The target is a bacterial UPF0033 domain-containing protein: MTTPQMDITGDVCPMTFVKVKMGLQRVPPLGTLTVRLKEEALKNVISSLKTEGHRVTNVSREEGNFLLEVTKAG

The starting antibody Fv, with heavy (H:) and light (L:) chains each numbered sequentially, is: VH: QVQLQQSGPRLVRPSQTLSLTCAISGDSISSSLDWWSWIRQSPSRGLEWLGRTLYIFGDINKYAVSVESRITVNPDTSRNQFTLQLNSVTPEDTALYYCARTRLSRSGGDYFDYWGQGTLVTVSS VL: QSALTQPASVSGSPGQSITISCTGTSSDVGRGNRVHWYQQHPDKAPKVLLYEVSKRPSGVSSRFSGSKSGNTASLTISGLQAEDQADYHCQSLDKNNNIVFGGGTKLTVL

Modelled complex:
């Protein structure tokens, strides 16, 4: 089991992306953030990250949830 | 039952682009949360994973380091298929090419549970 | 050098048990990266045989079993049968989470 830097499985949209955006503020440019989230949050979080110029570099399944790897815009 | 059907040319000249298509039936590339991969096999290098795509609000791709400067894998959600383009081929790209579904397991392991029939591509003058 | 090392060939007689090894490093298999196994008959695509070290997909005989210890995963085939003659490939993730295959093992049934 991978230990994520952030776990938002207890949140609902739009708070899911808000928390990811806040977490990214502490990440250096081109740095990475790993996030655990529910399936229903995937589309909205990924869409919002891409719209803000960040890259989603991996998505994997983890015990009924998902682990998302994000690279912050430069 | 998921089936992967490959198509594309079997002979490619050096410096040209190798292009292959994998058509999916029994599953949906636009609604699946699984990855879709290209893998090749040669006598000298065995099985080599080349790259994969996941479609979720656009595509997310990952490529093997050995080909990342030359490869593109694209989903085509309207036709329920995905493609391989490998640019600037040399005879070393001669191989049997497969497409495969990459199944994500609950424990974070990735494996290939359905494979296309294979396409032998020869790169030769 | 391949990231996963398999013997080039193994052989056995009908009814015997054989084991095929797949050795990685402490940075991949040894740190817990899962190992999967594929069977490939001549002129056919590979077919998943075992996943996550030891799990069998529906339709795969219980004669096929898997284990892992340290840096090495093992595929054991008991009650060897003529149709088991094939190539066997292991697959895992390397230290950078890239998908890698072993070099393959040709099993000959004598």
């Amino acid at each position: 089991m991978t230990t994520p830097q952030m776990d938002i499985t207890g949140d609902v949209c739009p708070m899911t992306f808000v928390k990811v955006k806040m977490g990214l503020q502490r990440v250096p440019p081109l740095g990475t953030l790993t996030v655990r989230l529910k399936e229903e949050a995937l589309k909205n979080v990924i869409s919002s990250l891409k719209t803000e110029g960040h890259r989603v570099t991996n998505v994997s399944r983890e015990e009924g949830n998902f682990l998302l790897e994000v690279t912050k815009a430069g | 039952q998921v089936q992967l059907q490959q198509s594309g040319p079997r002979l490619v000249r050096p410096s040209q682009t190798l292009s292959l298509t994998c058509a999916i039936s029994g599953d949906s590339i636009s609604s699946s949360l699984d990855w879709w991969s290209w893998i090749r096999q040669s006598p000298s290098r065995g099985l080599e994973w080349l790259g994969r795509t996941l479609y979720i609000f656009g595509d997310i791709n990952k490529y093997a380091v050995s080909v990342e400067s030359r490869i593109t894998v694209n989903p085509d959600t309207s036709r329920n298929q995905f493609t391989l383009q490998l640019n600037s081929v040399t005879p070393e790209d001669t191989a049997l090419y497969y497409c495969a579904r990459t199944r994500l397991s609950r424990s974070g392991g990735d494996y290939f549970d359905y494979w296309g029939q294979g396409t032998l591509v020869t790169v030769s003058s | 050098q391949s990231a996963l090392t398999q013997p080039a060939s193994v052989s056995g007689s009908p009814g015997q048990s054989i084991t095929i090894s797949c050795t990685g490093t402490s940075s991949d298999v040894g740190r817990g990266n899962r190992v999967h196994w594929y069977q490939q008959h001549p002129d056919k695509a590979p077919k998943v045989l075992l996943y996550e070290v030891s799990k069998r997909p529906s339709g795969v005989s219980s004669r096929f079993s898997g284990s892992k210890s340290g840096n090495t995963a093992s595929l054991t085939i008991s009650g060897l049968q003529a149709e088991d003659q094939a190539d066997y490939h292991c697959q895992s993730l390397d230290k950078n989470n890239n998908i890698v295959f072993g070099g393959g093992t040709k099993l000959t049934v004598l």

Every structure and binding outcome described here is a computational prediction rather than a measurement.

The first candidate carries H:L104M in CDR-H3 and ranks far better than the starting design. H:Leu104 rests against target Ser60 alone, whereas methionine lies along the target strand at Val59, Ser60 and Arg61 and reaches Phe66. H:Trp35 also gains packing against target Asn58 and Val59, while H:Leu33 loses target Leu42. The longer, unbranched side chain probably follows the strand surface more closely than leucine can. This candidate becomes the parent.

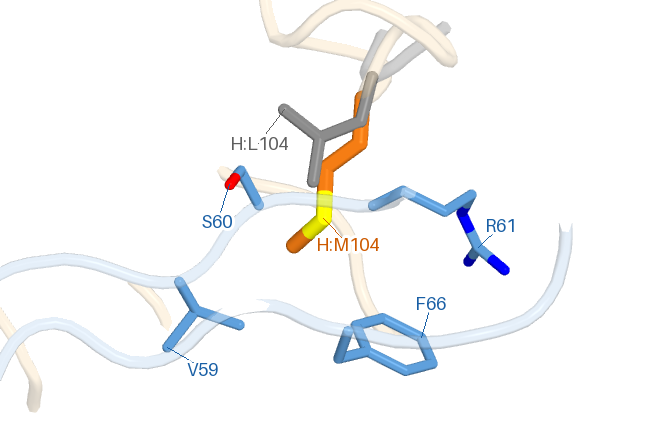
H:L104M with target Val59, Ser60, Arg61 and Phe66, showing the old side chain in gray, the new one in orange and target residues in blue. In every panel, a dashed line is a polar contact in that particular model; only those that persist from model to model count as bonds in the text.

At the adjacent position, H:S105E is predicted to weaken binding sharply. H:Ser105 only grazes target Arg61, and glutamate packs against it. That arginine also gains a salt bridge with H:Asp34 but now lies near the like charge of H:Arg103, and H:Met104 loses contact with target Val59 and Arg61. The disturbed packing and repulsion may outweigh the new attraction, and the parent stays.

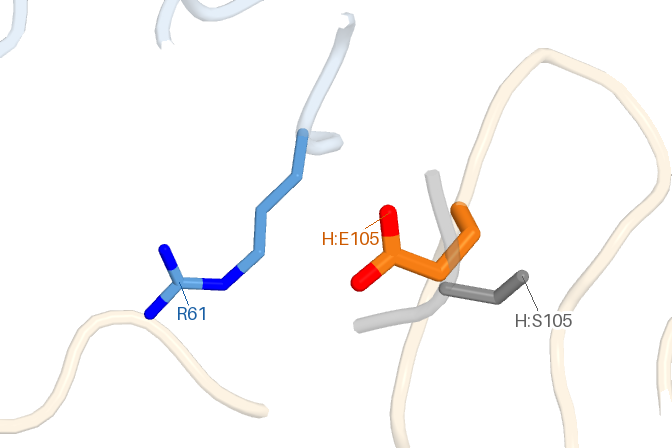
H:S105E beside target Arg61.

With H:L33Q in CDR-H1, the modelled interface deteriorates. Leucine sits against target Glu39 and Phe66, and glutamine exchanges this packing for a hydrogen bond to Glu39. A polar bond that must compete with water is plausibly poor compensation for nonpolar contact, so H:Leu33 is retained.

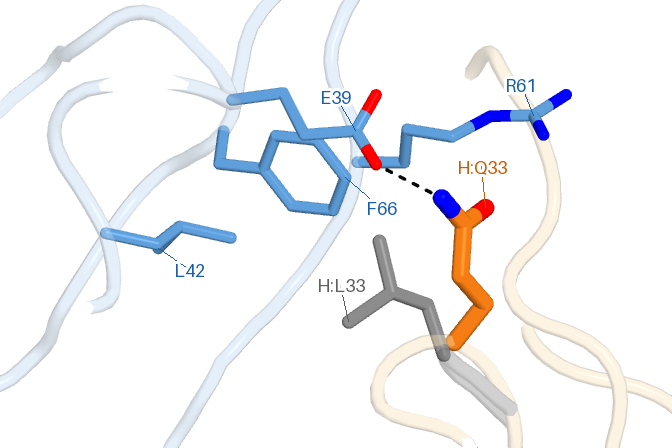
H:L33Q with target Glu39, Leu42, Arg61 and Phe66.

The CDR-H2 mutation H:I56F ranks worse than the parent and is dropped. Isoleucine and phenylalanine both lie on the target helix at Leu42, Lys43 and Ile46, so the contacts alone do not explain the loss. A rigid aromatic ring may fit this patch less well than a compact, branched side chain.

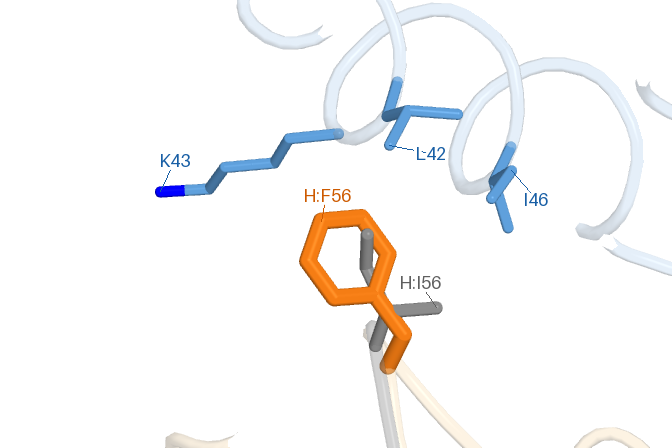
H:I56F against target Leu42, Lys43 and Ile46.

H:G108R, in CDR-H3, is predicted to strengthen binding. Glycine, which has no side chain, makes only glancing contact with target Ser60 and Arg61, while arginine extends to Met1 at the target's N terminus. The added reach probably accounts for the gain, which comes even though H:Leu33 loses its packing against target Phe66. The new parent carries H:L104M/G108R.

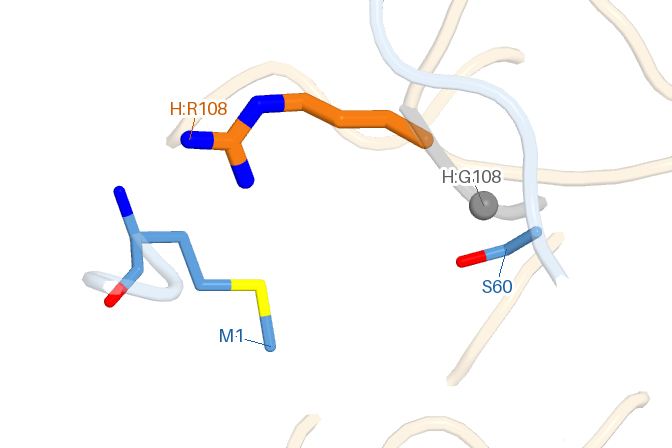
H:G108R with target Met1 and Ser60.

Predicted binding is essentially unchanged by the charge reversal H:R106D in the same loop. H:Arg106 packs against target Glu63 and engages it through a salt bridge and a hydrogen bond between the backbones. Aspartate keeps the packing and instead bonds to the backbone of target Glu63 and Gly64. One polar arrangement seems to substitute for the other, and the parent is kept.

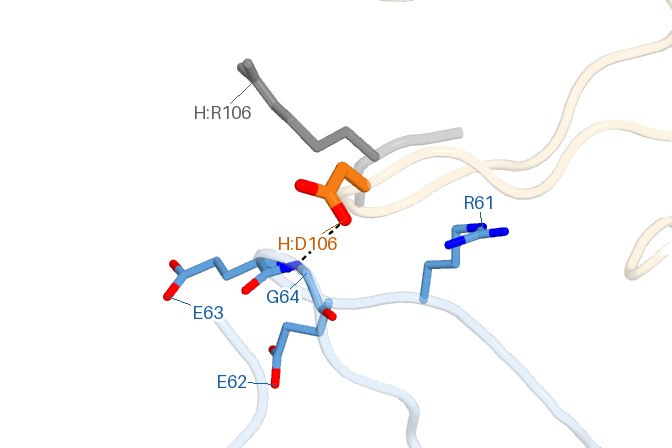
H:R106D alongside target Arg61, Glu62, Glu63 and Gly64.

A candidate combining H:L33I/F57A/S105T with L:N97H ranks about level with the parent and is not adopted. H:Ile33 keeps the contact with target Glu39 and adds Leu42 and Phe66. In CDR-H2, H:Ala57 preserves the phenylalanine's contact with target Ser47 and its main-chain hydrogen bond to target Lys50, which suggests that the ring is dispensable. H:Thr105 skims target Arg61 as serine does, and L:His97 in CDR-L3 gains a marginal contact with target Met1. Individual gains and losses could be cancelling.

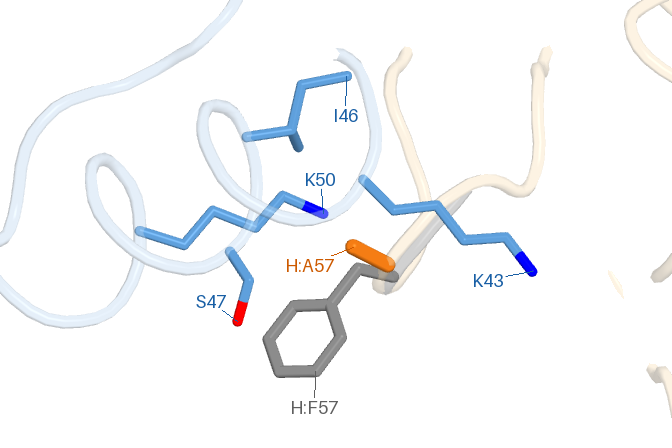
H:F57A with target Lys43, Ile46, Ser47 and Lys50.

The candidate with H:I60Y, also in CDR-H2, is far less likely to bind, by the model. H:Ile60 lies against the target strand at Val56 and Thr57. With tyrosine the complex cannot be placed reliably, so no new contacts can be described. The site may lack room for a large ring with a polar tip, and isoleucine stays.

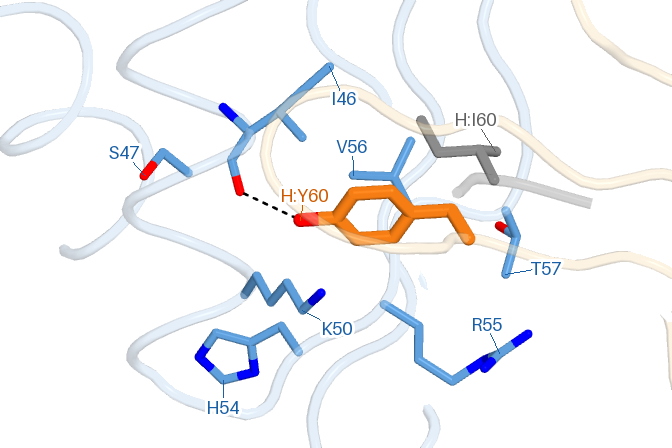
H:I60Y with target Ile46, Ser47, Lys50, His54, Arg55, Val56 and Thr57.

Predicted binding is reduced when H:S105T/S107T is paired with L:R31H/N97T. Both heavy-chain positions remain in light contact with target Arg61, and H:Thr107 still brushes target Glu62 but no longer Glu63. L:Thr97 comes just within reach of target Asn58 and Glu69, while neither L:Arg31 nor L:His31 makes a lasting contact. These small shifts do not identify a responsible mutation, and the set is discarded.

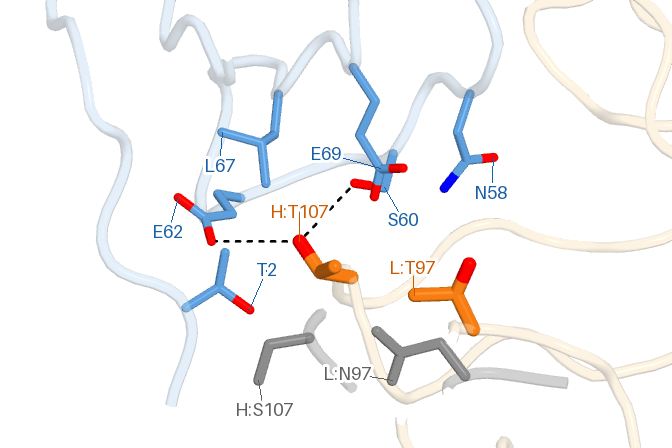
H:S107T and L:N97T, with the old binder laid onto the new pose, near target Thr2, Asn58, Ser60, Glu62, Leu67 and Glu69.

With H:F57A/D59P/R106D and L:N97H together, the modelled interface improves. H:Ala57 still meets target Ser47, and both it and H:Pro59 keep the main-chain hydrogen bonds to target Lys50. H:Asp106 gives up the salt bridge to target Glu63 but retains the packing and the bond between backbones, and adds bonds to the main chain of Glu63 and Gly64. L:His97, like the asparagine it replaces, has no stable partner.

Only H:D59P is absent from the earlier neutral candidates, and proline might stiffen CDR-H2 in a suitable shape. It is not tested alone, however, so the gain belongs to the combination. All four mutations pass into the parent.

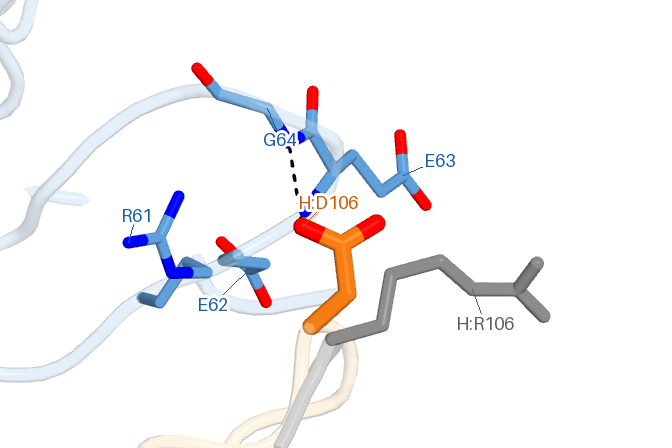
H:R106D with target Arg61, Glu62, Glu63 and Gly64.

On this parent, H:S105T alone leaves predicted binding about the same. The serine's slight contact with target Arg61 becomes a hydrogen bond between backbones, the main chain of H:Met104 also bonds to Arg61, and H:Ala57 reaches target Lys43. In return, H:Trp35 loses its bond to the backbone of target Val59. The changes appear to offset one another, and serine is kept.

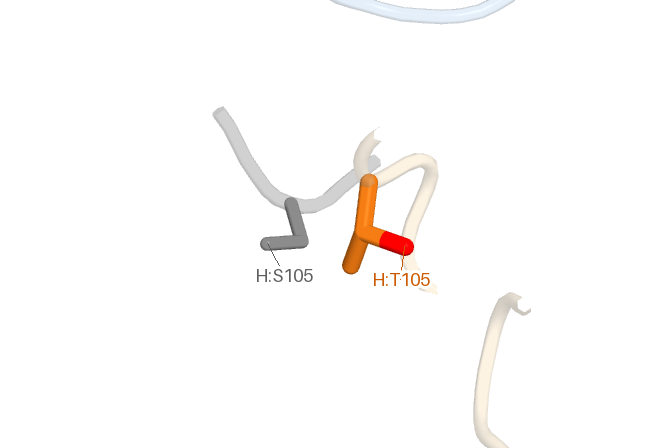
H:S105T, with no target residue near enough to be drawn.

H:D34N in CDR-H1 ranks on a par with the parent and is not taken forward. Neither aspartate nor asparagine holds a steady contact with the target, so the negative charge here seems to matter little.

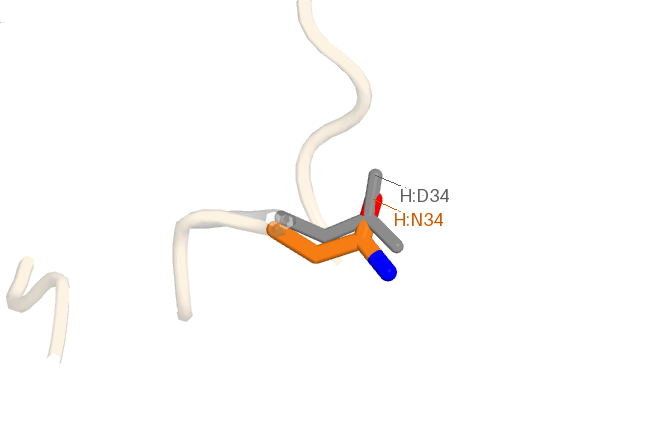
H:D34N, with no target residue within drawing range.

The CDR-L1 mutation L:R34S gives a candidate about as likely to bind as the parent, by the model. The position makes no persistent contact as either arginine or serine, which probably explains why removing a long, charged side chain has so little effect. The parent is unchanged.

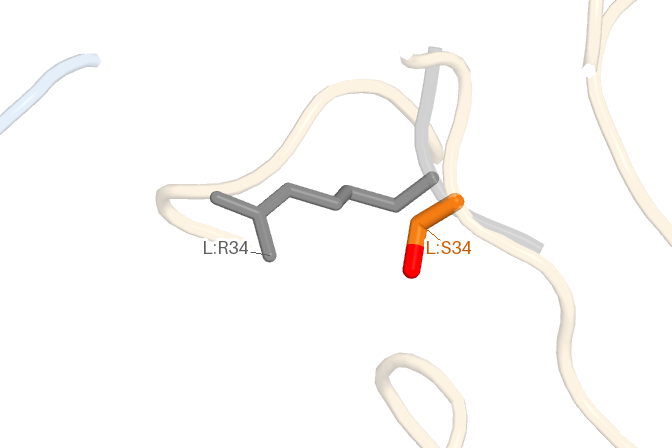
L:R34S, with no target residue close enough to show.

H:I56T/P59Q/I60Y/S107E is predicted to weaken binding greatly and is rejected. In the parent, H:Ile56 covers target Leu42, Lys43 and Ile46, and H:Ile60 now meets target Ile46 and Val56. The H:Pro59 backbone bonds to target Lys50, and H:Ser107 lightly touches target Arg61. The candidate has no dependable bound arrangement to compare with these. H:I60Y has the same effect by itself on an earlier parent and may be sufficient here, although the other mutations could contribute.

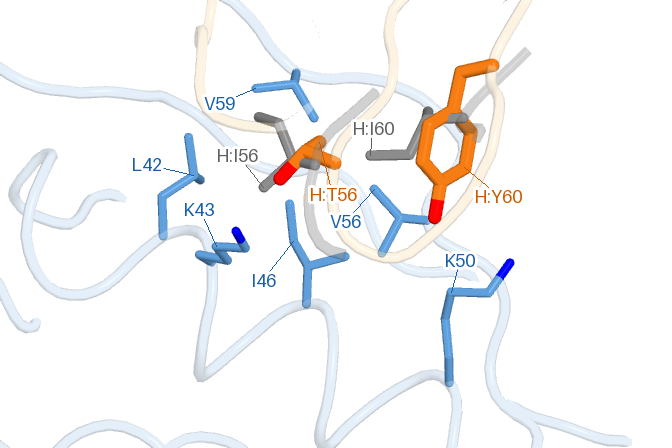
H:I56T/I60Y with target Leu42, Lys43, Ile46, Lys50, Val56 and Val59.

Combining H:L33I/M104L/R108S with L:K95T produces a candidate that ranks worse. H:Leu104 keeps target Ser60 and Arg61, bonding to the latter through its main chain, but lacks methionine's reach to Val59 and Phe66. In this parent H:Arg108 lies across target Thr2, Glu62 and Leu67, hydrogen bonds to Thr2 and pairs its backbone with that of Arg61. Serine leaves only faint contact with Arg61 and Glu62.

H:Ile33 gains target Phe66 and L:His97 gains hydrogen bonds to target Asn58 and Glu69, while light-chain position 95 stays unengaged. Shortening the two CDR-H3 side chains is the likeliest cause of the loss, in line with the earlier single mutations at these positions. The parent is retained.

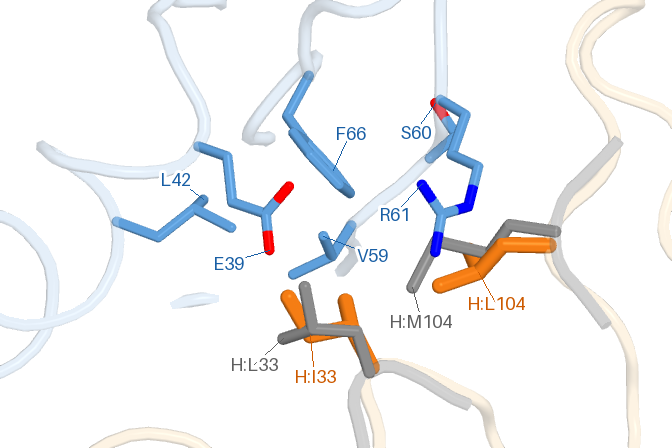
H:L33I/M104L with target Glu39, Leu42, Val59, Ser60, Arg61 and Phe66.

H:D106L reduces predicted binding. Leucine spreads over target Arg61, Glu62 and Glu63, but the hydrogen bonds that H:Asp106 makes to the backbone of Glu63 and Gly64 disappear. Since arginine and aspartate perform similarly here, this target loop appears to favor a hydrogen-bonding partner of either charge over a nonpolar one. Aspartate stays.

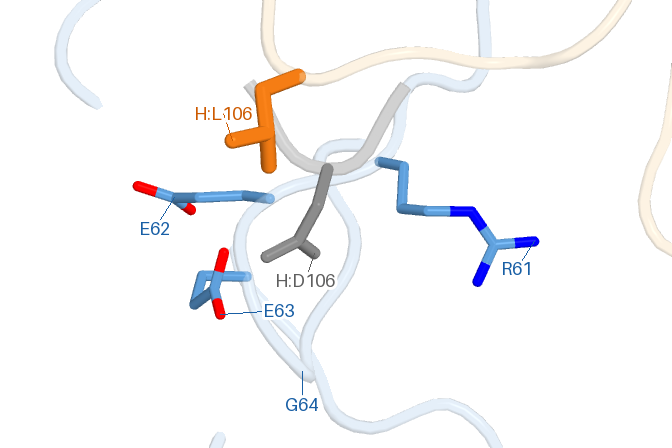
H:D106L beside target Arg61, Glu62, Glu63 and Gly64.

With H:I56Y, the modelled interface deteriorates. Tyrosine meets target Leu42, Lys43 and Ile46 just as isoleucine does. H:Ala57 gains target Ile46 and H:Lys62 gains target Asn58, but H:Met104 loses target Phe66. Taken with the phenylalanine result, this suggests that an aromatic ring is too bulky to sit well on the helix, and the mutation is not kept.

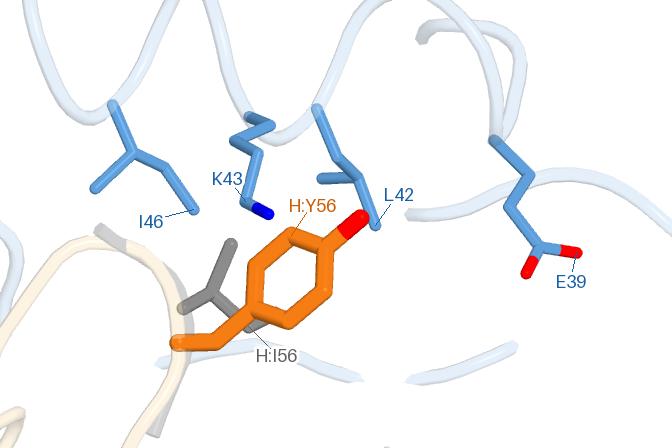
H:I56Y with target Glu39, Leu42, Lys43 and Ile46.

The best design overall carries H:F57A/D59P/L104M/R106D/G108R and L:N97H. It ranks far better than the starting design, and its interface is predicted with confidence. Its sequence is: VH: QVQLQQSGPRLVRPSQTLSLTCAISGDSISSSLDWWSWIRQSPSRGLEWLGRTLYIAGPINKYAVSVESRITVNPDTSRNQFTLQLNSVTPEDTALYYCARTRMSDSRGDYFDYWGQGTLVTVSS VL: QSALTQPASVSGSPGQSITISCTGTSSDVGRGNRVHWYQQHPDKAPKVLLYEVSKRPSGVSSRFSGSKSGNTASLTISGLQAEDQADYHCQSLDKNHNIVFGGGTKLTVL

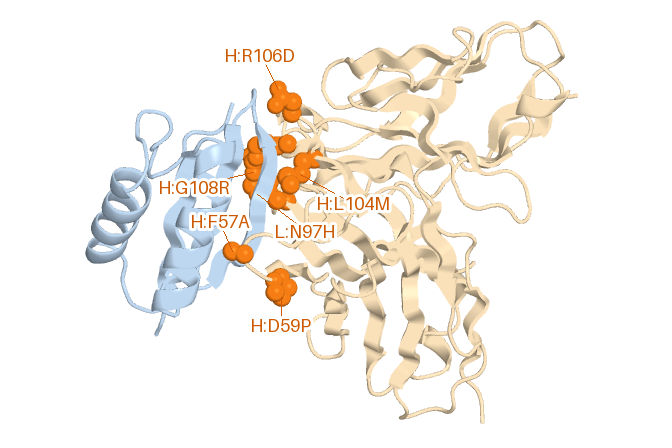
The whole final complex, with the target in pale blue, the binder in pale orange and the side chains that differ from the start as orange spheres.

Against this target, the predictions favor an interface carried by the heavy chain. In CDR-H3 they favor long, flexible side chains at two positions: H:Met104, which spans target Val59 to Arg61 and reaches Phe66, and H:Arg108, which extends to the target's N terminus and Leu67. These are the gains shown by single mutations. Between them, position 106 does best with a polar residue, aspartate or arginine, that can bond to the target loop at Glu63.

In CDR-H2, the compact aliphatic H:Ile56 and H:Ile60 are preferred against the target helix around Ile46 and the strand at Val56. Heavy-chain residues 57 to 59 hold target Lys50 through their backbone, and alanine at 57 and proline at 59 are accommodated. H:Leu33 is favored over glutamine beside target Glu39. H:Trp35, H:Arg52 and H:Leu54 engage target Asn58 and Val59, although no candidate tests alternatives to them.

The predictions argue against aromatic rings at heavy-chain position 56, leucine at 106 and, most strongly, tyrosine at 60 and glutamate at 105. Single mutations at positions without steady target contact make little difference, and new contacts bring no predicted benefit in the candidates that disturb the packing of H:Met104.